# Remodelling a minibinder against Arabidopsis Nudix hydrolase 14

The surface this binder covers lies near the start of the target chain, where a helical stretch runs alongside an exposed β-strand edge, with hydrophobic side chains between them and charged ones along the rim. The target is chloroplastic Nudix hydrolase 14 from Arabidopsis thaliana, and the minibinder has 65 residues arranged in five strands.

Target sequence: ATAGISSSDFRDAIDSSLFRNWLRNLESESGILADGSMTLKQVLIQGVDMFGKRIGFLKFKADIFDKETGQKVPGIVFARGPAVAVLILLESDGETYAVLTEQVRVPTGKIVLELPAGMLDDDKGDFVGTAVREVEEEIGIKLKKEDMVDLTAFLDPSTGYRIFPSPGGCDEEMSVFLYRGQVEKETIRQLQGKETGLREHGEFIKVRLIPYRELWRKTADAKVLMSIGLYEMAQREGLVSSQRLKPNS

Starting binder sequence: MKLTVTVKDENGNTARIIIYNDDDDDDVVIVIVDDDDDDDDVRVIVYTYDGDGKYYYSVITEKKS

Modelled complex:
């Protein structure tokens, strides 16, 4: 293509779940167009980045106007879609550790310590299944779906049970899960510093275990802080147990 | 409710998208009309969503006359 995207990329973009999901959000009960006060005139697709055969990232500009004033709302969109993150808490010998990933994050220019997370698999809309798969890939432990608690499910229905980390420019929405497990101290030692990720594809991950007491001070990843907030408020409300896990729980 | 949107890129590609949302029903239908000048065909894709966000789709290709 000369100065934009190819015709093939354009077709992939307009057919993508990323774009269709954004369109559905506009018309939803909580959407921008729901009460008739706004109008959408046009969308300009500006950029596409493929992950294999599917759209991974989509950049577009939406011309949305307030009908009463005629003023345009800021409409630059970087679309990457829904994702999941997991607060993994492992207890050993009376100590609780959070399991995090340390990896290169080109957009920030930094190596960032983060919750394990991954983008949703378009085919199924299976958030908890995606969470399990991402933990296995990034951490190397196999969790069961039934042991996961969806912390974002405790939000008021008006939120849509999702958190938007950066709504000013990005459509990313997060479901945050909790896993709590009792492990032997040897497991803690084996996980600490473990190198994971799809290295042929440039994914270089180191596993880090951080004592839970220290967690809130140790990271610049918003997902970590969101998960702590959700978890501790859920505990205060009696929605999640505050008791220490037993070895056979 | 019905919304019609023109989608373009900087190279002149264009498509029309129509969204139907029934106020009495959680179902949403998205119709993508892709009239690619490089093809003799018009491609229409219809996505039908249920209230859970699951969908199915069909593709219709018609020759331009």
């Amino acid at each position: 293509a000369t100065a934009g995207i190819s015709s093939s990329d354009f077709r992939d973009a307009i057919d993508s779940s990323l774009f269709r999901n954004w369109l559905r959000n506009l018309e939803s009960e909580s959407g921008i167009l729901a009460d008739g006060s706004m109008t959408l005139k046009q969308v300009l697709i500006q950029g596409v980045d493929m992950f294999g055969k599917r759209i991974g990232f989509l950049k577009f500009k939406a011309d949305i106007f307030d009908k009463e004033t005629g003023q345009k709302v800021p409409g630059i969109v970087f679309a990457r879609g829904p994702a999941v993150a997991v607060l993994i808490l492992l207890e050993s010998d009376g100590e609780t550790y959070a399991v995090l990933t340390e990896q290169v994050r080109v957009p920030t220019g930094k190596i960032v310590l983060e919750l394990p997370a991954g983008m949703l698999d378009d085919d199924k809309g299976d958030f908890v299944g995606t969470a399990v798969r991402e933990v296995e890939e990034e951490i190397g432990i196999k969790l069961k779906k039934e042991d996961m608690v969806d912390l974002t499910a405790f939000l008021d229905p008006s939120t849509g049970y999702r958190i938007f980390p950066s709504p000013g420019g990005c459509d990313e929405e997060m479901s945050v899960f909790l896993y709590r497990g009792q492990v032997e101290k040897e497991t803690i030692r084996q996980l600490q510093g473990k190198e994971t990720g799809l290295r042929e594809h440039g994914e270089f991950i180191k596993v880090r275990l951080i004592p839970y007491r220290e967690l809130w001070r140790k990271t610049a990843d918003a997902k970590v802080l969101m998960s702590i907030g959700l978890y501790e408020m859920a505990q205060r409300e009696g929605l999640v147990s505050s008791q220490r896990l037993k070895p056979n729980s | 409710m019905k919304l019609t949107v023109t989608v373009k890129d900087e190279n002149g590609n264009t498509a029309r998208i129509i969204i139907y949302n029934d106020d009495d029903d959680d179902d949403v239908v998205i119709v993508i009309v892709d009239d690619d000048d490089d093809d003799d065909d018009v491609r229409v894709i219809v996505y039908t969503y249920d209230g859970d966000g699951k969908y199915y789709y069909s593709v219709i290709t018609e020759k331009k006359s």

All structures and outcomes here are computed predictions, so real binding may differ. Each round modifies the parent sequence, meaning the best design up to that point.

## Round 1: p.Lys8Ile/p.Asp9Ala/p.Ile19Val/p.Asp34Pro

Binder Lys8 rests against target Gln42 and makes backbone hydrogen bonds with Val43 and Ile45, while binder Asp9 contacts target Ile5, Phe10 and Ile45. Binder Ile19 meets target Leu23 and Glu27, and binder Asp34 meets target Arg11.

Predicted affinity falls sharply. The variant cannot be placed reliably on the target, so its contacts offer no explanation.

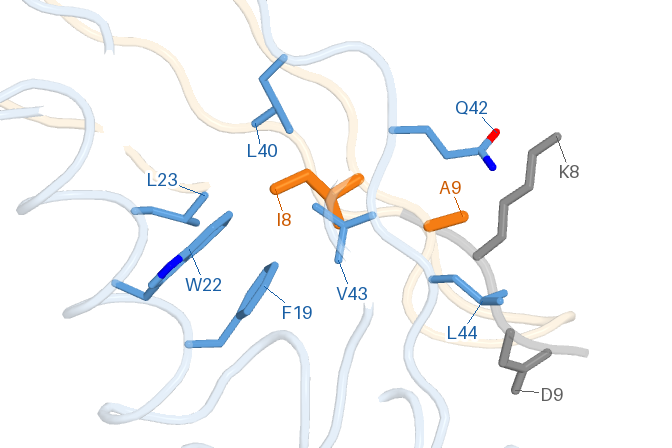
The p.Lys8Ile/p.Asp9Ala substitutions are overlaid on the parent pose near target Gln42, Val43 and Leu44, with old side chains gray, new ones orange and target residues blue. Dashes in these pictures mark polar contacts in a single prediction; the text counts only contacts that most of the models share.

## Round 2: p.Tyr49Arg/p.Tyr55Ile

On strand 4, binder Tyr49 hydrogen-bonds to target Arg20 and lies against Arg24. Binder Tyr55 only grazes that same Arg20.

The pair is predicted to be very harmful. Binder Ile55 remains peripheral, but Arg49 brings a positive charge close to target Arg24. Exchanging a hydrogen bond for repulsion is a plausible cause.

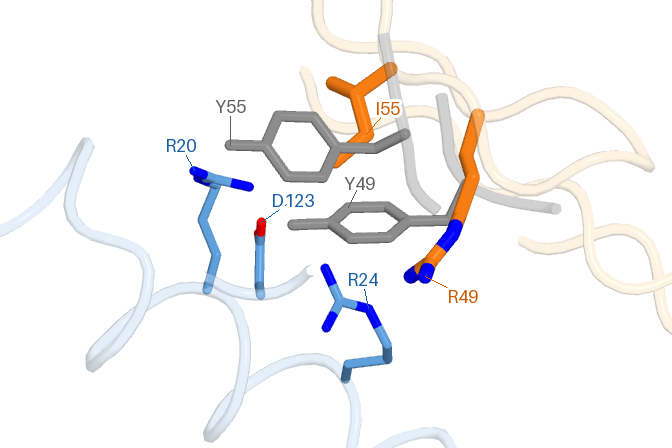
The p.Tyr49Arg/p.Tyr55Ile substitutions appear with target Arg20, Arg24 and Asp123.

## Round 3: p.Asp9Leu/p.Ala15Arg

Binder Asp9 and Ala15, on neighbouring strands, both touch target Phe10, and the aspartate also reaches target Ile5 and Ile45.

This variant ranks far worse, and no dependable binding mode emerges. Arginine may be too bulky for the space beside the phenyl ring, although its effect cannot be separated from that of the leucine.

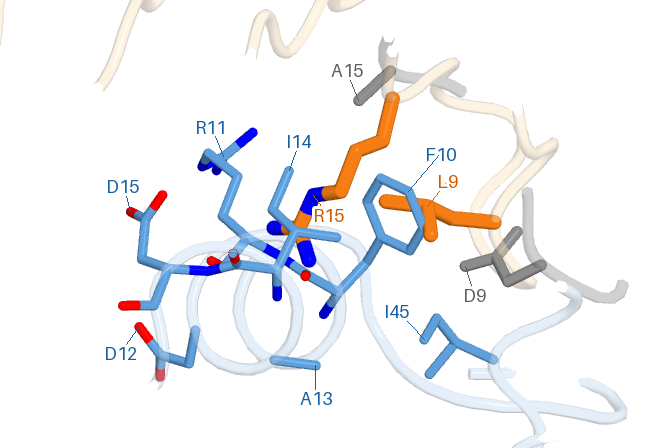
The p.Asp9Leu/p.Ala15Arg substitutions are overlaid on the parent pose near target Phe10, Ile14 and Ile45.

## Round 4: p.Leu3Gly/p.Val42Lys

Binder Leu3, early in strand 1, leans on target Glu27 and Leu33. Binder Val42 has no consistent partner on the target.

Predicted affinity decreases. Neither new residue engages the target, and binder Asn21 loses its hydrogen bond to the target Glu27 backbone. Glycine probably costs both hydrophobic contact and strand rigidity.

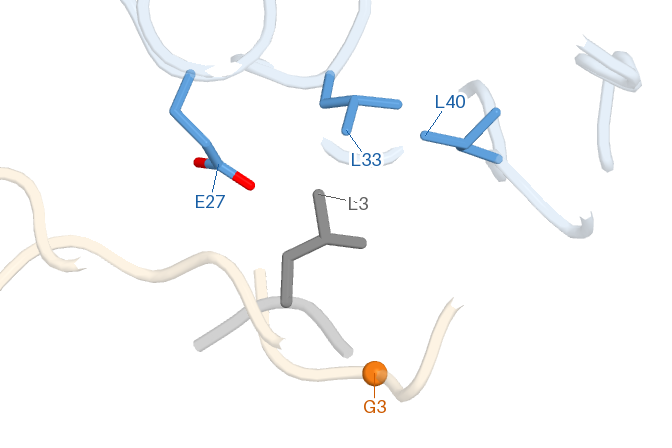
The p.Leu3Gly site is shown with target Glu27, Leu33 and Leu40.

## Round 5: p.Ile17Met/p.Tyr47Asp

Binder Ile17 sits against target Phe19 and Leu23. Binder Tyr47 lies along target Arg20 and hydrogen-bonds to the Asp15 backbone.

Together the substitutions are expected to reduce affinity. Binder Met17 additionally reaches target Ile14, and binder Asp47 forms a salt bridge with target Arg20. These gains apparently fail to repay the loss of the tyrosine's contacts and of others with target Arg11, Leu23 and Glu27.

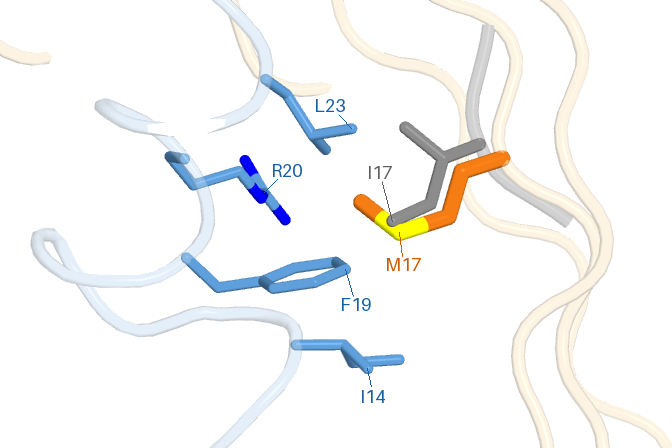
The p.Ile17Met site is shown among target Ile14, Phe19, Arg20 and Leu23.

## Round 6: p.Glu10Asn/p.Asn11Tyr/p.Ile19Val/p.Tyr49Arg

In the binder's first turn, Glu10 skims target Leu44 to Gln46, and Asn11 hydrogen-bonds to the target Ile5 backbone. Binder Ile19 contacts target Leu23 and Glu27, and binder Tyr49 contacts target Arg20 and Arg24.

The result is a steep fall in predicted affinity. Binder Tyr11 lies over target Gly4 and Ile5 without the hydrogen bond, and Val19 retains only target Glu27. Binder Arg49 again approaches target Arg24, making repulsion a recurring suspect.

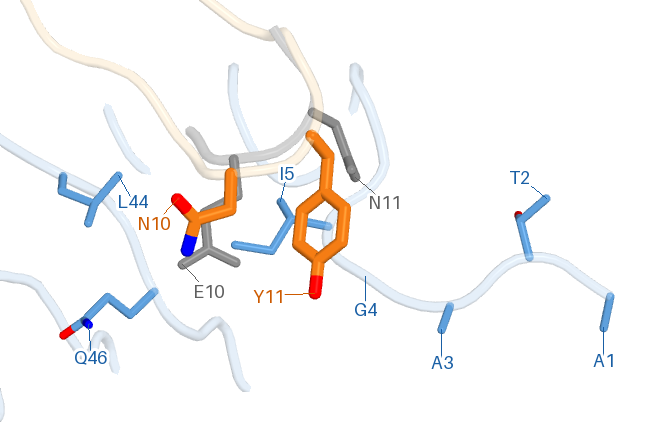
The p.Glu10Asn/p.Asn11Tyr substitutions appear near target Gly4, Ile5, Leu44 and Gln46.

## Round 7: p.Asn13Asp

Binder Asn13, on strand 2, hydrogen-bonds to target Ser7 and touches Phe10.

Despite the similar shape of aspartate, the variant ranks much worse. Asp13 preserves the local contacts, but other binder residues lose contacts with target Leu23, Glu27 and Ile45. Added charge near the acidic turn might disturb the fit, though the local picture does not explain so large a change.

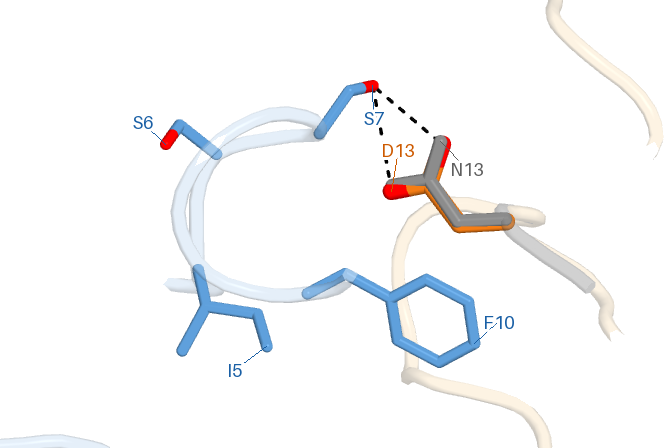
The p.Asn13Asp site is shown with target Ser7 and Phe10.

## Round 8: p.Lys8His/p.Thr14Val/p.Asp36Ala/p.Ile45His

Binder Lys8 pairs with the target strand, and binder Asp36 forms a salt bridge with target Arg11. Binder Thr14 and Ile45 merely brush target Phe10 and Asp15, respectively.

The combination is expected to reduce affinity greatly. Its position on the target becomes uncertain, and no single substitution can be blamed.

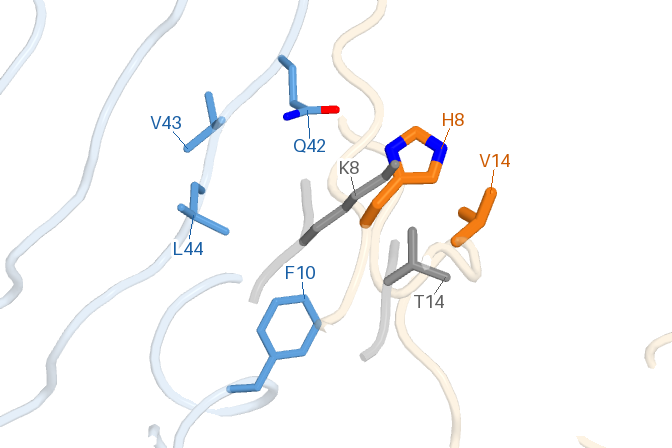
The p.Lys8His/p.Thr14Val substitutions are overlaid on the parent pose beside target Phe10, Gln42 and Leu44.

## Round 9: p.Asn13Tyr

Binder Asn13, the neighbour of target Ser7 and Phe10, now becomes aromatic.

The substitution is predicted to be harmless but brings no clear gain, so the parent sequence stays. Tyr13 spreads over target Ser6, Ser7 and Phe10, and this broader contact may offset the lost hydrogen bond.

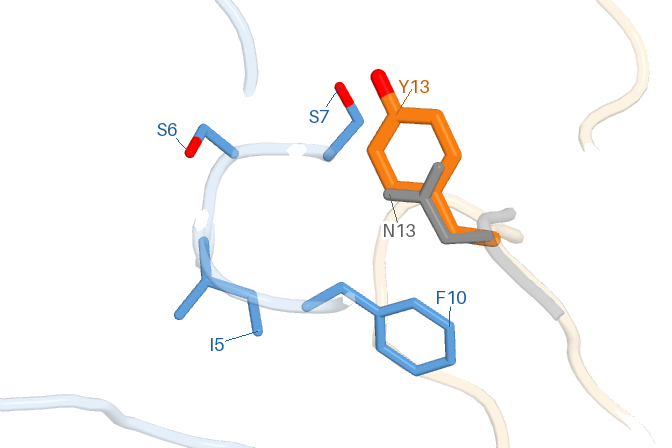
The p.Asn13Tyr site is shown with target Ser6, Ser7 and Phe10.

## Round 10: p.Leu3Pro/p.Asp9Glu/p.Asn11Ser/p.Ile17Met

Binder Leu3 contacts target Glu27 and Leu33, binder Asp9 and Asn11 both meet target Ile5, and binder Ile17 covers target Phe19 and Leu23.

Predicted affinity decreases markedly. Binder Glu9 and Ser11 find hydrogen bonds to the target backbone, but Pro3 disengages and Met17 loses target Phe19. Proline suits β-strands poorly, and this result, like the glycine variant, suggests that Leu3 matters.

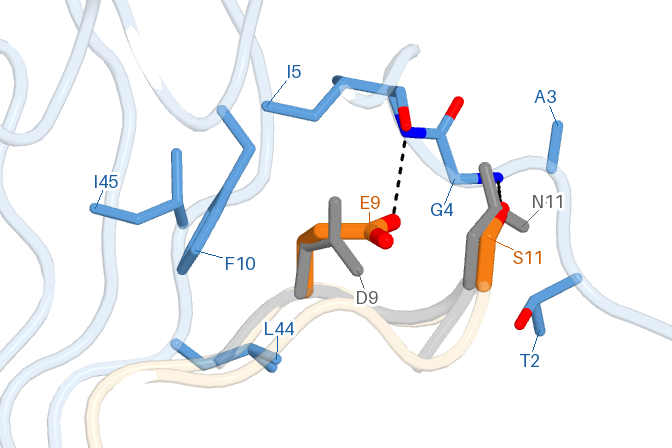
The p.Asp9Glu/p.Asn11Ser substitutions appear with target Gly4, Ile5, Phe10 and Ile45.

## Round 11: p.Met1Leu/p.Ile30Met/p.Arg43Gln/p.Tyr49Phe

Binder Met1 is peripheral, while Ile30 touches target Arg20, Leu23 and Arg24. Binder Arg43 sits near target Arg11 and forms a salt bridge with Asp15, and binder Tyr49 hydrogen-bonds to target Arg20.

This set ranks far worse than the parent sequence. Binder Leu1 stays marginal, Met30 loses target Arg24, Gln43 loses the salt bridge, and Phe49 lacks the hydrogen-bonding hydroxyl. The missing polar interactions probably contribute.

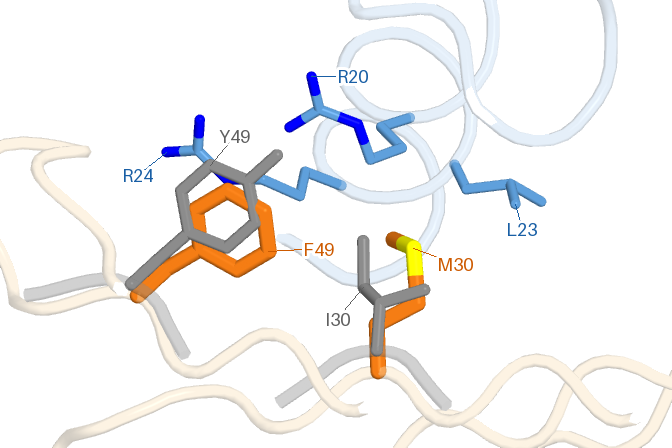
The p.Ile30Met/p.Tyr49Phe substitutions appear with target Arg20, Leu23 and Arg24.

## Round 12: p.Lys8Phe

Binder Lys8 lies beside target Gln42, its backbone paired with target Val43 and Ile45.

This substitution alone is predicted to be severely harmful, leaving no well-defined complex. Variants carrying isoleucine or histidine here behave similarly, which suggests that the strand pairing favors a flexible, charged side chain.

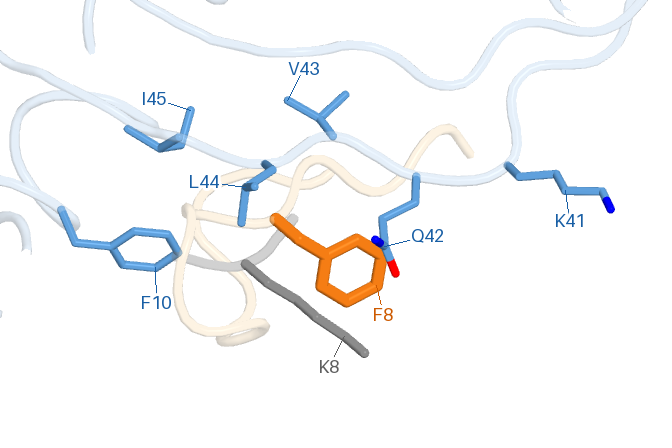
The p.Lys8Phe substitution is overlaid on the parent pose beside target Gln42, Val43, Leu44 and Ile45.

## Round 13: p.Ile19Val

Binder Ile19, on strand 2, faces target Leu23 and Glu27.

Predicted affinity rises, and the variant becomes the parent sequence. Val19 keeps both partners, so the contacts give no clear reason, although a smaller β-branched residue may fit the helix more comfortably. The losses in rounds 1 and 6 therefore probably stem from the accompanying substitutions.

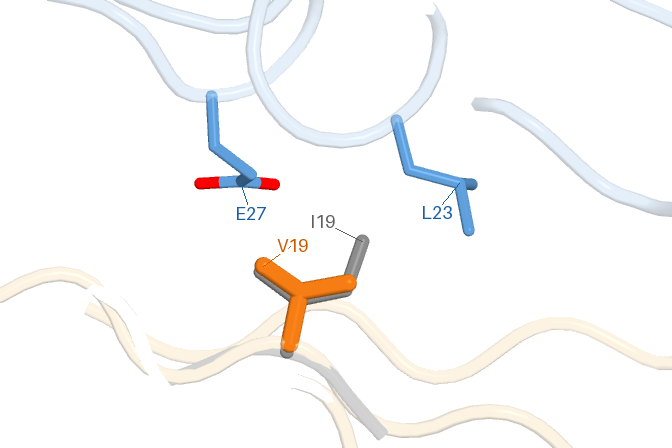
The p.Ile19Val site is shown with target Leu23 and Glu27.

## Round 14: p.Asn13Asp/p.Asp27Met/p.Val31Ile/p.Asp36Pro

Binder Asn13 contacts target Ser7 and Phe10. Binder Asp27 and Val31, on strand 3, make no lasting contact, and in this parent Asp36 only grazes target Arg11.

The combination is expected to enhance affinity, and all four substitutions are carried forward. Binder Asp13 keeps the asparagine's contacts, Met27 reaches target Arg24 and Glu27, and Pro36 rests on target Arg11. Binder Ile31 and Val33 meet target Ile14, and binder Val29 meets target Arg24 as Ile30 withdraws.

Because side chains alternate along a strand, this pattern suggests that strand 3 now presents its other face. That new setting may be why Asp13, predicted to be harmful alone, is tolerated.

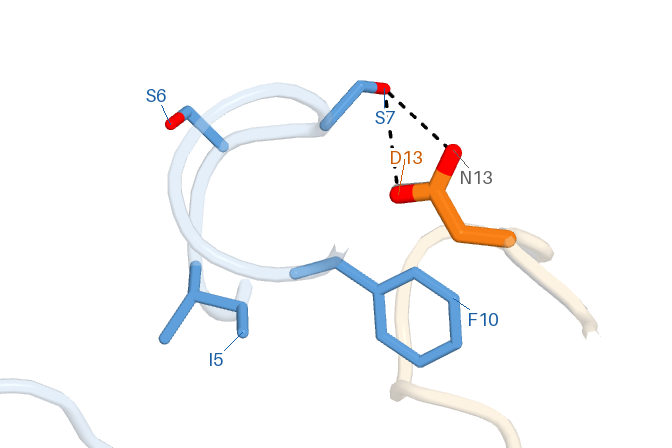
The p.Asn13Asp site is shown beside target Ile5, Ser7 and Phe10.

## Round 15: p.Asp13Asn/p.Met27Lys

Binder Asp13 hydrogen-bonds to target Ser7, and binder Met27 lies against target Arg24 and Glu27.

The pair ranks worse and is dropped. Binder Asn13 keeps the local contacts, but Lys27 leaves the interface, and strand 3 goes back to presenting Ile30 and Ile32. Methionine may therefore help hold the newer arrangement, although it is never changed alone.

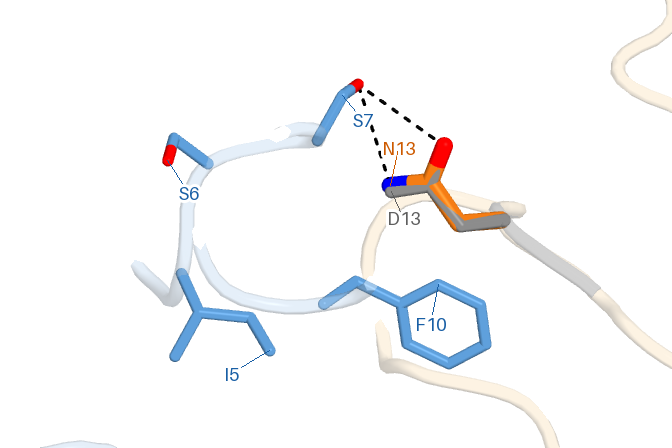
The p.Asp13Asn site is shown with target Ser7 and Phe10.

## Round 16: p.Lys2Pro/p.Tyr57Lys

Binder Lys2 makes only glancing contact with target Glu27, and binder Tyr57, on strand 5, has no regular target partner.

Predicted affinity increases, and both substitutions are kept. Binder Pro2 stays peripheral, while Lys57 forms a salt bridge with target Asp15, a plausible source of the gain. Binder Asp24 also reaches target Ser28 and hydrogen-bonds to the Glu29 backbone, despite the nearby like charge.

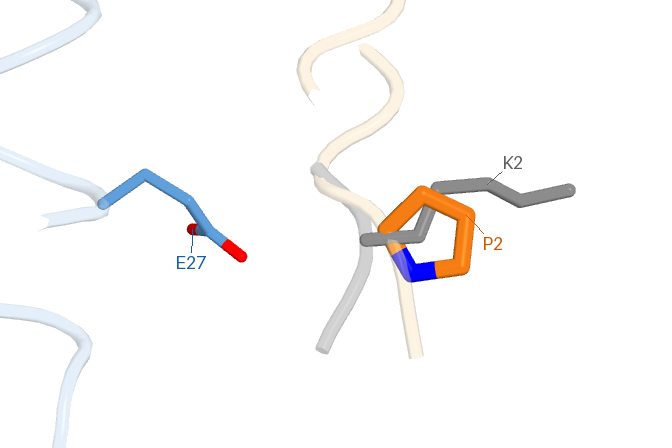
The p.Lys2Pro site is shown beside target Glu27.

## The design with p.Lys2Pro/p.Asn13Asp/p.Ile19Val/p.Asp27Met/p.Val31Ile/p.Asp36Pro/p.Tyr57Lys

The best design combines rounds 13, 14 and 16. It ranks far better than the start and has a confidently predicted interface.

Final binder sequence: MPLTVTVKDENGDTARIIVYNDDDDDMVVIIIVDDPDDDDDVRVIVYTYDGDGKYYKSVITEKKS

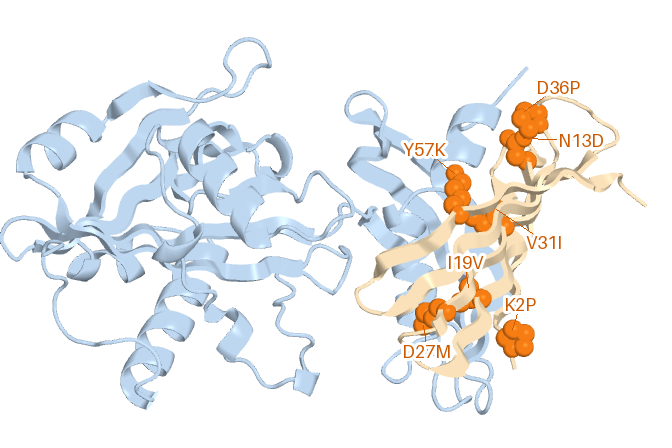
The final complex shows the target in pale blue and the binder in pale orange, with side chains that differ from the start as orange spheres.

## What this target wants from a binder

The predictions favor an edge strand that pairs with target Val43 and Ile45 through the backbone of binder Thr6 and Lys8. Beside it, binder Leu3, Val5, Val7, Ala15 and Ile17 provide aliphatic cover for target Phe10, Ile14, Phe19, Leu23, Leu33 and Leu40. Valine is preferred to isoleucine at binder position 19, and the best-ranked arrangement turns the nonpolar Met27, Val29, Ile31 and Val33 toward the target's helical surface.

At the rim, the predictions favor complementary polar groups: tyrosines at binder positions 47 and 49 for target Asp15 and Arg20, and a lysine at 57 within reach of that aspartate.

They disfavor phenylalanine at binder position 8 and aspartate at 13 as a lone change to the starting design. With less certainty, because these substitutions come in groups, they also argue against glycine or proline at 3, arginine at 15, lysine at 27, and a positive charge at 49 beside target Arg24.